Researcher: The target is a DUF2442 domain-containing protein from Rhodospirillales: MRTPRIKSVTTLPGFKLRLEWDVGQISVVDIADIIDRYEIFAPIRENPARFDQVTIGEYGYDLHWSDLMEIPCTQLWQRSQVQAAE

The starting binder is a nanobody, numbered sequentially rather than by an antibody scheme: DVQLVESGGGSVQAGGSLRLSCAASGRLSDYKTLAWFRQAPGKEREFVVAIKTSSGSISYADSVKGRFTISVDNAKDTVYLQMNSLKPEDTAVYYCAAGRSRRSDEISFDYWGLGTQVTVSS

This is the structural model for those sequences.
Amino acid sequence: MRTPRIKSVTTLPGFKLRLEWDVGQISVVDIADIIDRYEIFAPIRENPARFDQVTIGEYGYDLHWSDLMEIPCTQLWQRSQVQAAE
Amino acid sequence: DVQLVESGGGSVQAGGSLRLSCAASGRLSDYKTLAWFRQAPGKEREFVVAIKTSSGSISYADSVKGRFTISVDNAKDTVYLQMNSLKPEDTAVYYCAAGRSRRSDEISFDYWGLGTQVTVSS
């Protein structure tokens, strides 16, 4: 089963992401726990404005905030499906 | 998308050995990094070992260096973890992971198995 790719991203307050998937679905995904948990996201915790400097990776496989700060589309898709079911 | 299925877990006495396998439903050479992680009850999932598929470069967590060995059989699309000199502290669910990124950070891995339990009794 193929995970949808990221087509577009918009940041929202509270470390949320509005994602459009290449299958046409739109999701709002909360990643505040990811930003808080992982050492590589310390620059965003220290300067939250950096959260808005997100780009979509090659072929929509991930999101990047830097060479070190990245999240794969598979993680975001899974989170969107769990959060929607709750 | 690739499916990863771990096997080879079980119970063993301290000082013993186990060999874990991770069978992939697709070509492992399509991914830049393959890894094993583990999670003990009540703890966060932690890095064990990663291998970069293009170079064969391997990085081990300090806690397993000299005791654990990762290997890859590209013909069978299977990753192995040979675990020797096992300690009770190695008790955990062990997960196989594959990533499109060269990074070995947990969040950077695209695909994960469901895990296999390893229990080491004293």
């Amino acid at each position: 089963m193929r995970t949808p790719r990221i087509k577009s991203v918009t940041t929202l307050p509270g470390f949320k992401l509005r994602l459009e998937w290449d299958v046409g679905q739109i999701s709002v995904v909360d990643i505040a726990d990811i930003i808080d948990r992982y050492e590589i996201f310390a620059p965003i915790r220290e300067n939250p404005a950096r959260f808005d400097q997100v780009t979509i990776g090659e072929y929509g496989y991930d999101l990047h905030w830097s060479d070190l700060m990245e999240i794969p589309c598979t993680q975001l898709w899974q989170r969107s499906q769990v959060q929607a079911a709750e | 998308d690739v499916q990863l299925v771990e096997s080879g877990g079980g119970s063993v006495q301290a000082g013993g050995s186990l060999r874990l396998s991770c069978a992939a439903s697709g070509r492992l050479s399509d991914y830049k990094t393959l890894a094993w992680f583990r999670q003990a009850p009540g703890k966060e999932r932690e890095f064990v070992v990663a291998i970069k598929t293009s170079s064969g470069s391997i990085s081990y967590a300090d806690s397993v260096k000299g005791r654990f060995t990762i290997s890859v059989d590209n013909a069978k699309d299977t990753v192995y973890l040979q675990m020797n000199s096992l300690k009770p502290e190695d008790t955990a669910v062990y997960y196989c992971a594959a990533g499109r990124s060269r990074r070995s950070d947990e969040i950077s891995f695209d695909y994960w198995g469901l895990g296999t339990q390893v229990t080491v009794s004293s």

How does it sit?

Modeller: Every structure here is computed, and every statement about binding is a prediction with no measurement behind it. The nanobody mostly uses CDR3. Its I107 lies against target I34, Y38 and I71, while its E106 forms a salt bridge with target R37 and a hydrogen bond with Y38. Binder R100, R103 and D105 rest on target loop residues Y61, L68 and I40, respectively, and binder S101 hydrogen-bonds to E70 in a target strand. Binder F109, D110 and Y111 run along target P72, T74 and Q75. From the framework, D1 reaches target R2 and T3.

Researcher: Each candidate is compared with the parent, the best design so far. What does R100V do?

Modeller: It is predicted to bind much worse. Binder R100 lies against the ring of target Y61, whereas the valine candidate cannot be placed reliably. A short, branched side chain plausibly lacks the reach and flat, charged end that suit an aromatic partner.

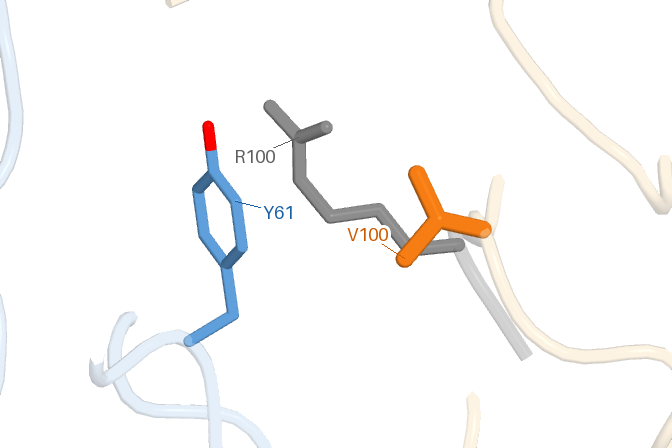
R100V is overlaid on the parent's pose beside target Y61, with the old side chain gray, the new one orange and target residues blue. These views use one predicted model apiece and draw its polar contacts as dashes; a bond that most other predictions lack is treated as absent in the text.

Researcher: And I107Y?

Modeller: Predicted affinity increases, and this becomes the parent. Tyrosine keeps isoleucine's contacts with target I34, Y38 and I71 and adds F41, so the ring may cover more of this hydrophobic patch. The surroundings shift too: binder framework residue E44 replaces E106 as the salt-bridge partner of target R37, and binder F109 loses its backbone hydrogen bond to target Q75.

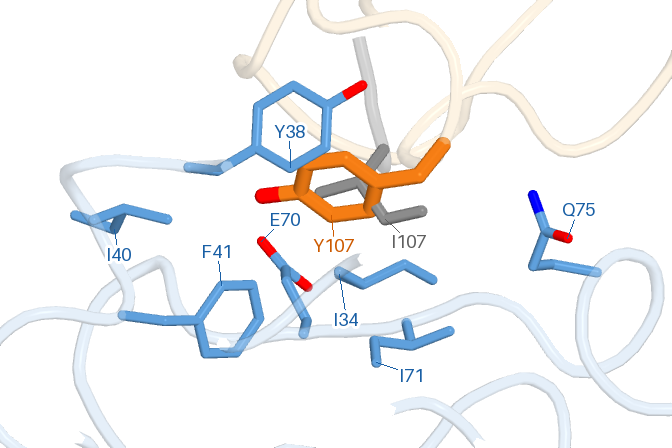
I107Y is shown among target I34, Y38, F41 and I71.

Researcher: What about Y107P with D110L?

Modeller: The pair is predicted to be very harmful, leaving no dependable pose. Proline removes the ring from the hydrophobic patch and constrains the backbone. Leucine replaces an aspartate that touches target P72 and bonds through its backbone to T74. Either could be responsible.

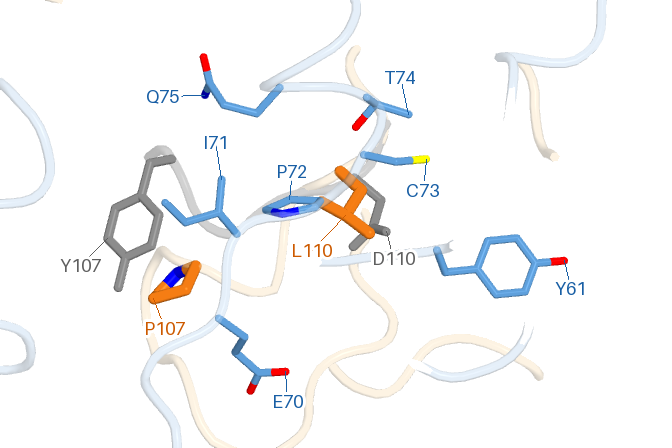
Y107P and D110L are laid onto the parent's pose near target I71, P72 and T74.

Researcher: How do R103K and D110S fare?

Modeller: This candidate is expected to be a far weaker binder, and its placement is uncertain. Lysine keeps the charge of R103, which leans on target L68, but changes its shape. Serine drops the charge and some bulk beside target P72. Their effects cannot be separated.

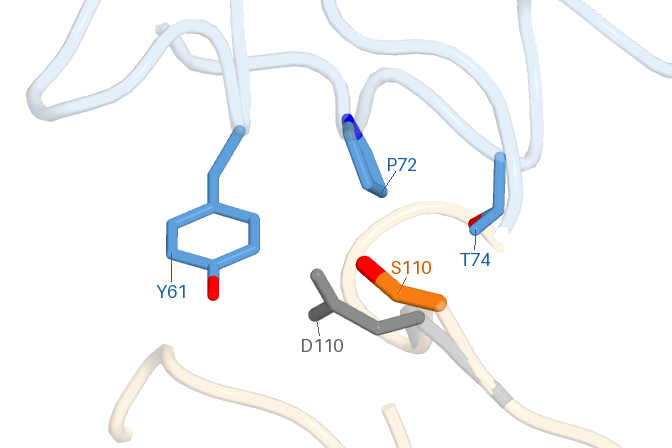
D110S is superimposed on the parent's pose by target Y61, P72 and T74.

Researcher: Suppose the mutations are Y107R and S108L.

Modeller: Predicted affinity falls steeply, and no clear binding arrangement emerges. Arginine would bring a positive charge to the hydrophobic patch, near target R37. Leucine adds bulk where binder S108 only grazes target P72. Both are plausible liabilities.

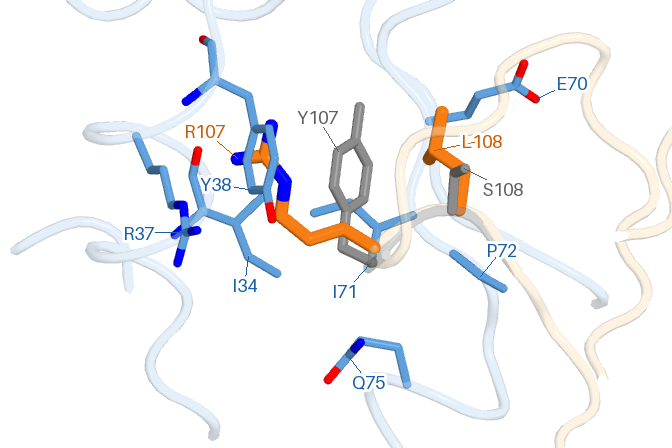
Y107R and S108L appear on the parent's pose near target R37, Y38 and P72.

Researcher: What happens with Y107I and S108Y?

Modeller: They are expected to hurt badly. Isoleucine keeps target I34 and Y38 and reaches Q75, but loses F41 and I71. The new Y108 touches target P72 and E70 and hydrogen-bonds to the E70 backbone. Meanwhile binder D110 leaves target P72, and binder Y111 leaves T74. The added ring may displace the loop, though neither mutation is isolated here.

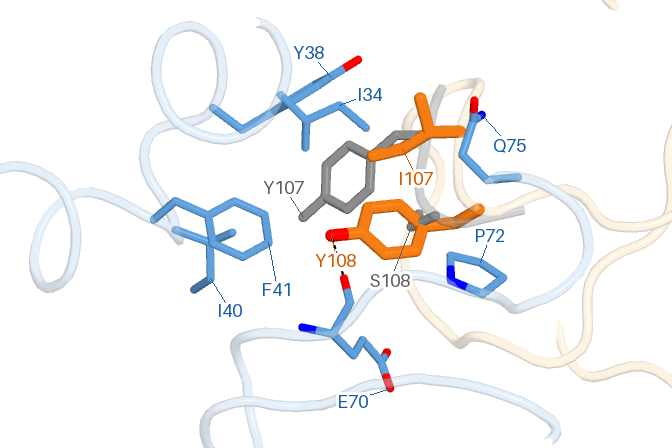
Y107I and S108Y are shown with target I34, Y38, E70 and P72.

Researcher: And R103Q together with Y111H?

Modeller: That candidate is predicted to bind far worse. Glutamine only brushes target L68, and histidine hardly reaches target T74, where the original residues both make close contact. Binder D110 also slips off target P72. The smaller side chains may leave both spots poorly covered.

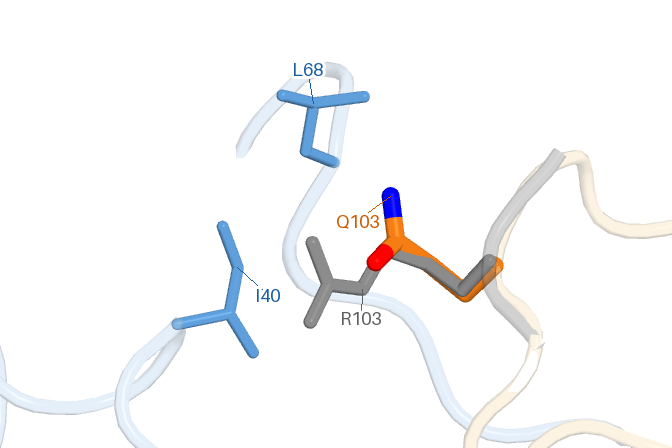
R103Q is shown next to target I40 and L68.

Researcher: How about S101A with R103K?

Modeller: A large drop in affinity is predicted, with no trustworthy pose. Alanine lacks the hydroxyl that binder S101 offers to target E70, a reasonable suspect. However, lysine also alters the residue against target L68, so the hydrogen bond's own value stays uncertain.

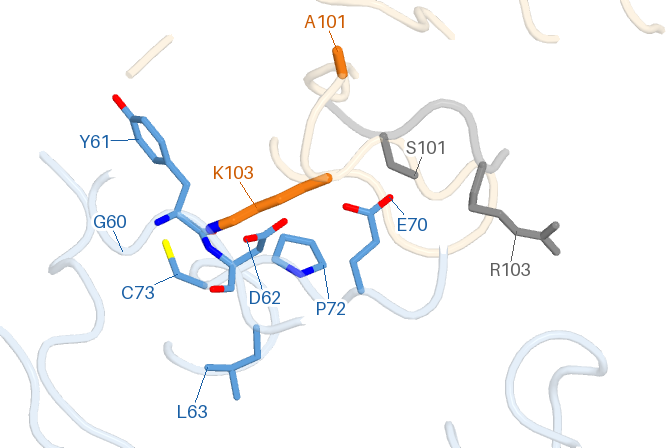
S101A and R103K are overlaid on the parent's pose near target Y61 and E70.

Researcher: What do R102F and Y107M do?

Modeller: They are predicted to be strongly harmful, and the binder's position is unresolved. In the parent, R102 touches target L68 and Y107 covers the hydrophobic patch. Both replacements are nonpolar, so hydrophobicity alone appears insufficient, but which one causes the trouble is unclear.

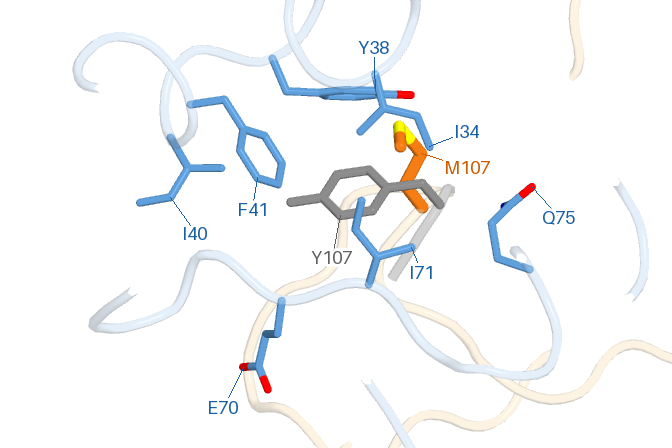
Y107M is placed on the parent's pose among target I34, Y38, F41 and I71.

Researcher: And R103L with S108L?

Modeller: The result is expected to be a much weaker binder, without a reliable pose. One leucine shortens and neutralizes the side chain against target L68, and the other enlarges the one near target P72. Every candidate so far with a bulky residue at binder position 108 has poor predictions, though always alongside another mutation.

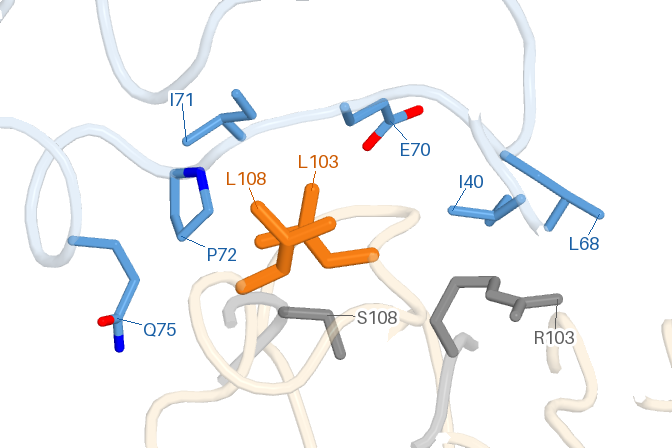
R103L and S108L are shown around target L68, E70 and P72.

Researcher: What about S108T and F109M?

Modeller: This candidate is predicted to bind better, and both mutations carry forward into the new parent. Threonine just skims target P72, as serine does, and methionine keeps only phenylalanine's faint contact with target T74. Elsewhere, binder R103 gains target I40, binder Y107 loses I71, and binder D110 leaves P72 and bonds to T74 through its side chain instead of its backbone. The direct contacts do not explain the gain, which may come from the loop settling differently.

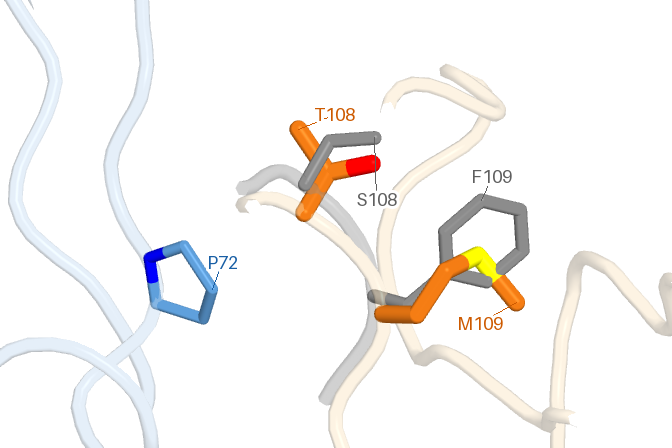
S108T and F109M are shown beside target P72.

Researcher: On that parent, what do R102Y and Y107D do?

Modeller: They are expected to hurt severely, and no convincing pose remains. Binder R102 now forms a salt bridge with target D67, which tyrosine cannot do. Aspartate puts a short, charged group where Y107 meets target I34, Y38 and F41. Either loss could matter.

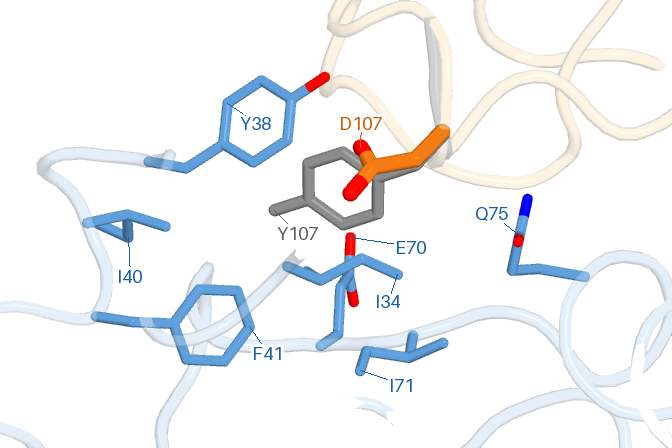
Y107D is laid onto the parent's pose by target I34, Y38 and F41.

Researcher: And D105E alone?

Modeller: It is predicted to be harmless, with no clear gain, so the parent stays. Glutamate rests against target Y38 just as aspartate does. The position seems to have room for a slightly longer acid.

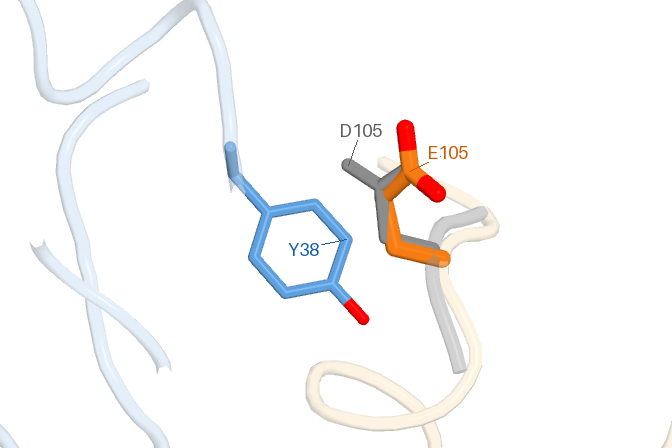
D105E is shown against target Y38.

Researcher: What about R103L by itself?

Modeller: Predicted affinity decreases sharply. Arginine spans target I40 and L68, whereas leucine loses I40 and scarcely meets L68. Binder Y107 regains target I71 and binder D110 returns to its earlier arrangement, apparently without compensating. In this parent's loop, leucine seems to sit too far from its partners.

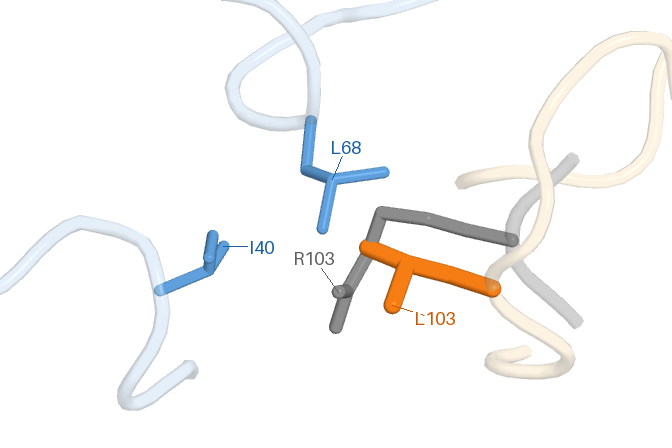
R103L is shown with target I40 and L68.

Researcher: How does S101D with D105E come out?

Modeller: It is predicted to bind much worse. Serine's hydrogen bond to target E70 gives way to two negative charges close together. Binder R103 gains hydrogen bonds to the target backbone at L68 and E70 but leaves I40. Since D105E is neutral alone and still touches target Y38, repulsion from S101D is the likely cause.

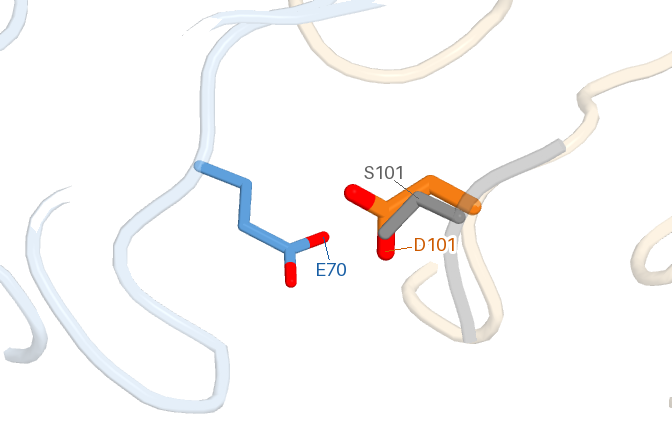
S101D is shown facing target E70.

Researcher: And R100K?

Modeller: It is expected to be a weaker binder. Lysine keeps the charge but makes only glancing contact with target Y61. Together with the valine result, this suggests that arginine's reach and flat guanidinium group matter beyond charge alone.

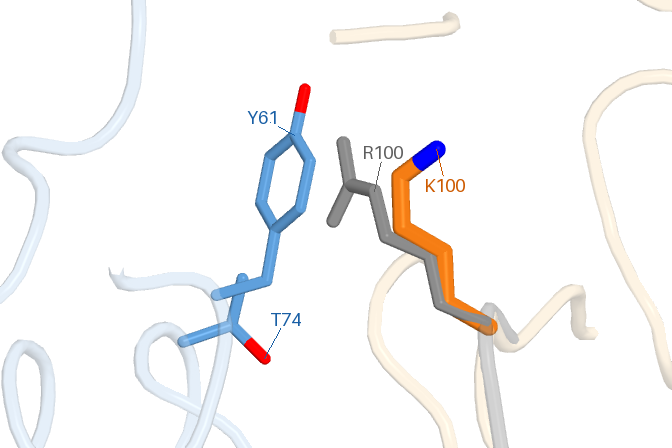
R100K is shown near target Y61 and T74.

Researcher: What does Y111L do?

Modeller: It is predicted to be harmful. Tyrosine rests on target T74, while leucine holds no lasting contact with the target. As with histidine earlier, the smaller side chain probably falls short.

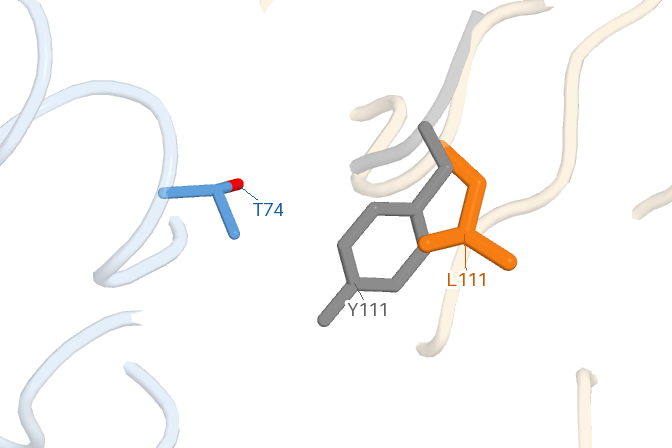
Y111L is shown beside target T74.

Researcher: And D105E combined with Y107N?

Modeller: Predicted affinity drops greatly, and the pose becomes uncertain. D105E is tolerated alone, which points to Y107N. A small polar amide is probably a poor substitute for a ring against target I34, Y38 and F41.

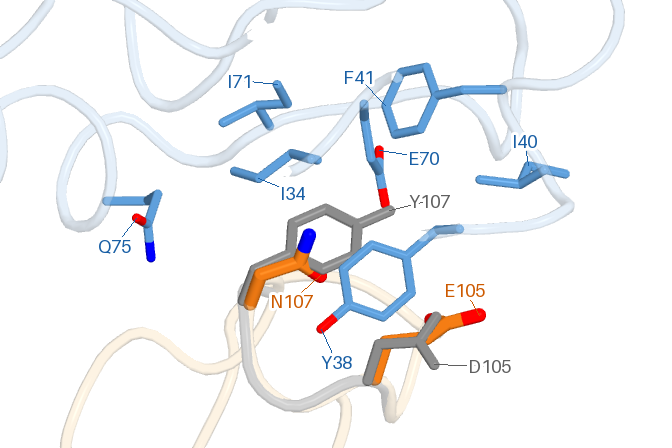
D105E and Y107N are overlaid on the parent's pose near target I34, Y38 and F41.

Researcher: What about R103L with Y107I?

Modeller: Together they are predicted to be helpful, and the candidate becomes the parent. Isoleucine gives up target F41 but keeps I34 and Y38, adds I40 and I71, and bonds through its backbone to Q75. Leucine now sits snugly against target L68 and E70. Binder E106 gains hydrogen bonds to target Y38 and Q75, and binder D105 moves to I40, although binder R102 loses D67 and L68. R103L alone is predicted to hurt this same parent, so Y107I reverses its effect, perhaps by letting the loop seat differently. Whether Y107I would help here without the leucine is unknown.

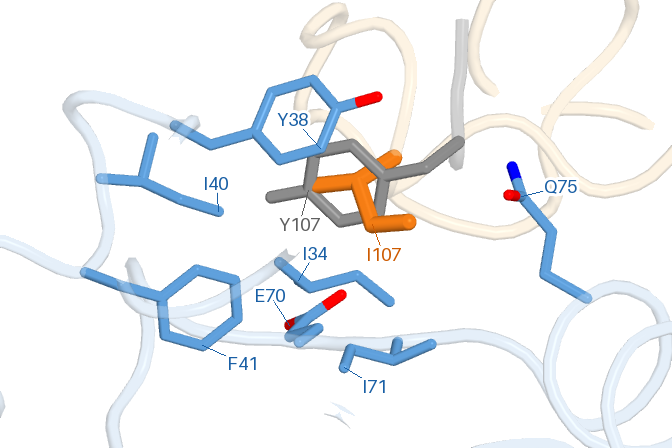
Y107I is shown among target I34, Y38, I40, I71 and Q75.

Researcher: Which design is best overall?

Modeller: That last candidate, with this sequence: DVQLVESGGGSVQAGGSLRLSCAASGRLSDYKTLAWFRQAPGKEREFVVAIKTSSGSISYADSVKGRFTISVDNAKDTVYLQMNSLKPEDTAVYYCAAGRSRLSDEITMDYWGLGTQVTVSS

It carries R103L, S108T and F109M, with position 107 back at its original isoleucine. It is predicted to bind far better than the starting design, and its interface is modelled with confidence.

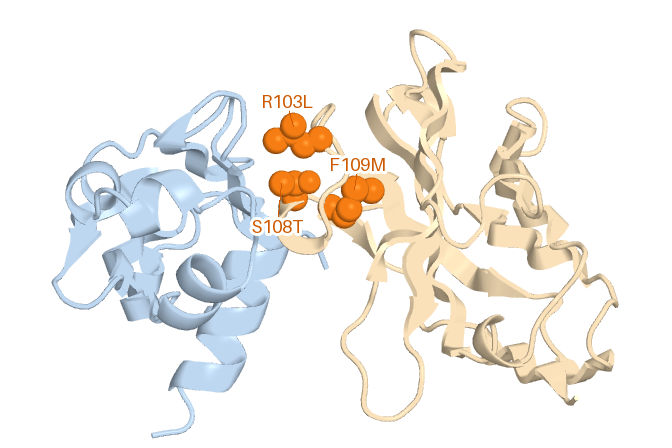
The final complex is shown with the target pale blue, the binder pale orange and side chains that differ from the start as orange spheres.

Researcher: So what does this target want from a binder?

Modeller: The predictions favor a well-fitting hydrophobic residue at binder position 107, against target I34, Y38 and I71. Tyrosine or isoleucine can serve, depending on the rest of CDR3. Position 103 needs to reach target L68: arginine does so alongside Y107, while leucine is favored only alongside I107. The predictions also favor arginine at 100 against target Y61, serine at 101 bonding to target E70, and tyrosine at 111 on target T74.

The best design also has binder E44 and E106 paired with target R37, backbone hydrogen bonds to target T74 and Q75, and binder D1 at the target's N-terminus, though their separate contributions are untested. Either acid appears acceptable at binder position 105, and threonine at 108 with methionine at 109 is favored as a pair.

The predictions argue against an acid facing target E70, smaller residues at binder positions 100 and 111, and a small polar residue at 107. Charge or proline at 107, bulk at 108 and replacing binder D110 also look risky, although those appear only in paired mutations. Above all, the predictions favor choosing positions 103 and 107 together, because what suits one depends on the other.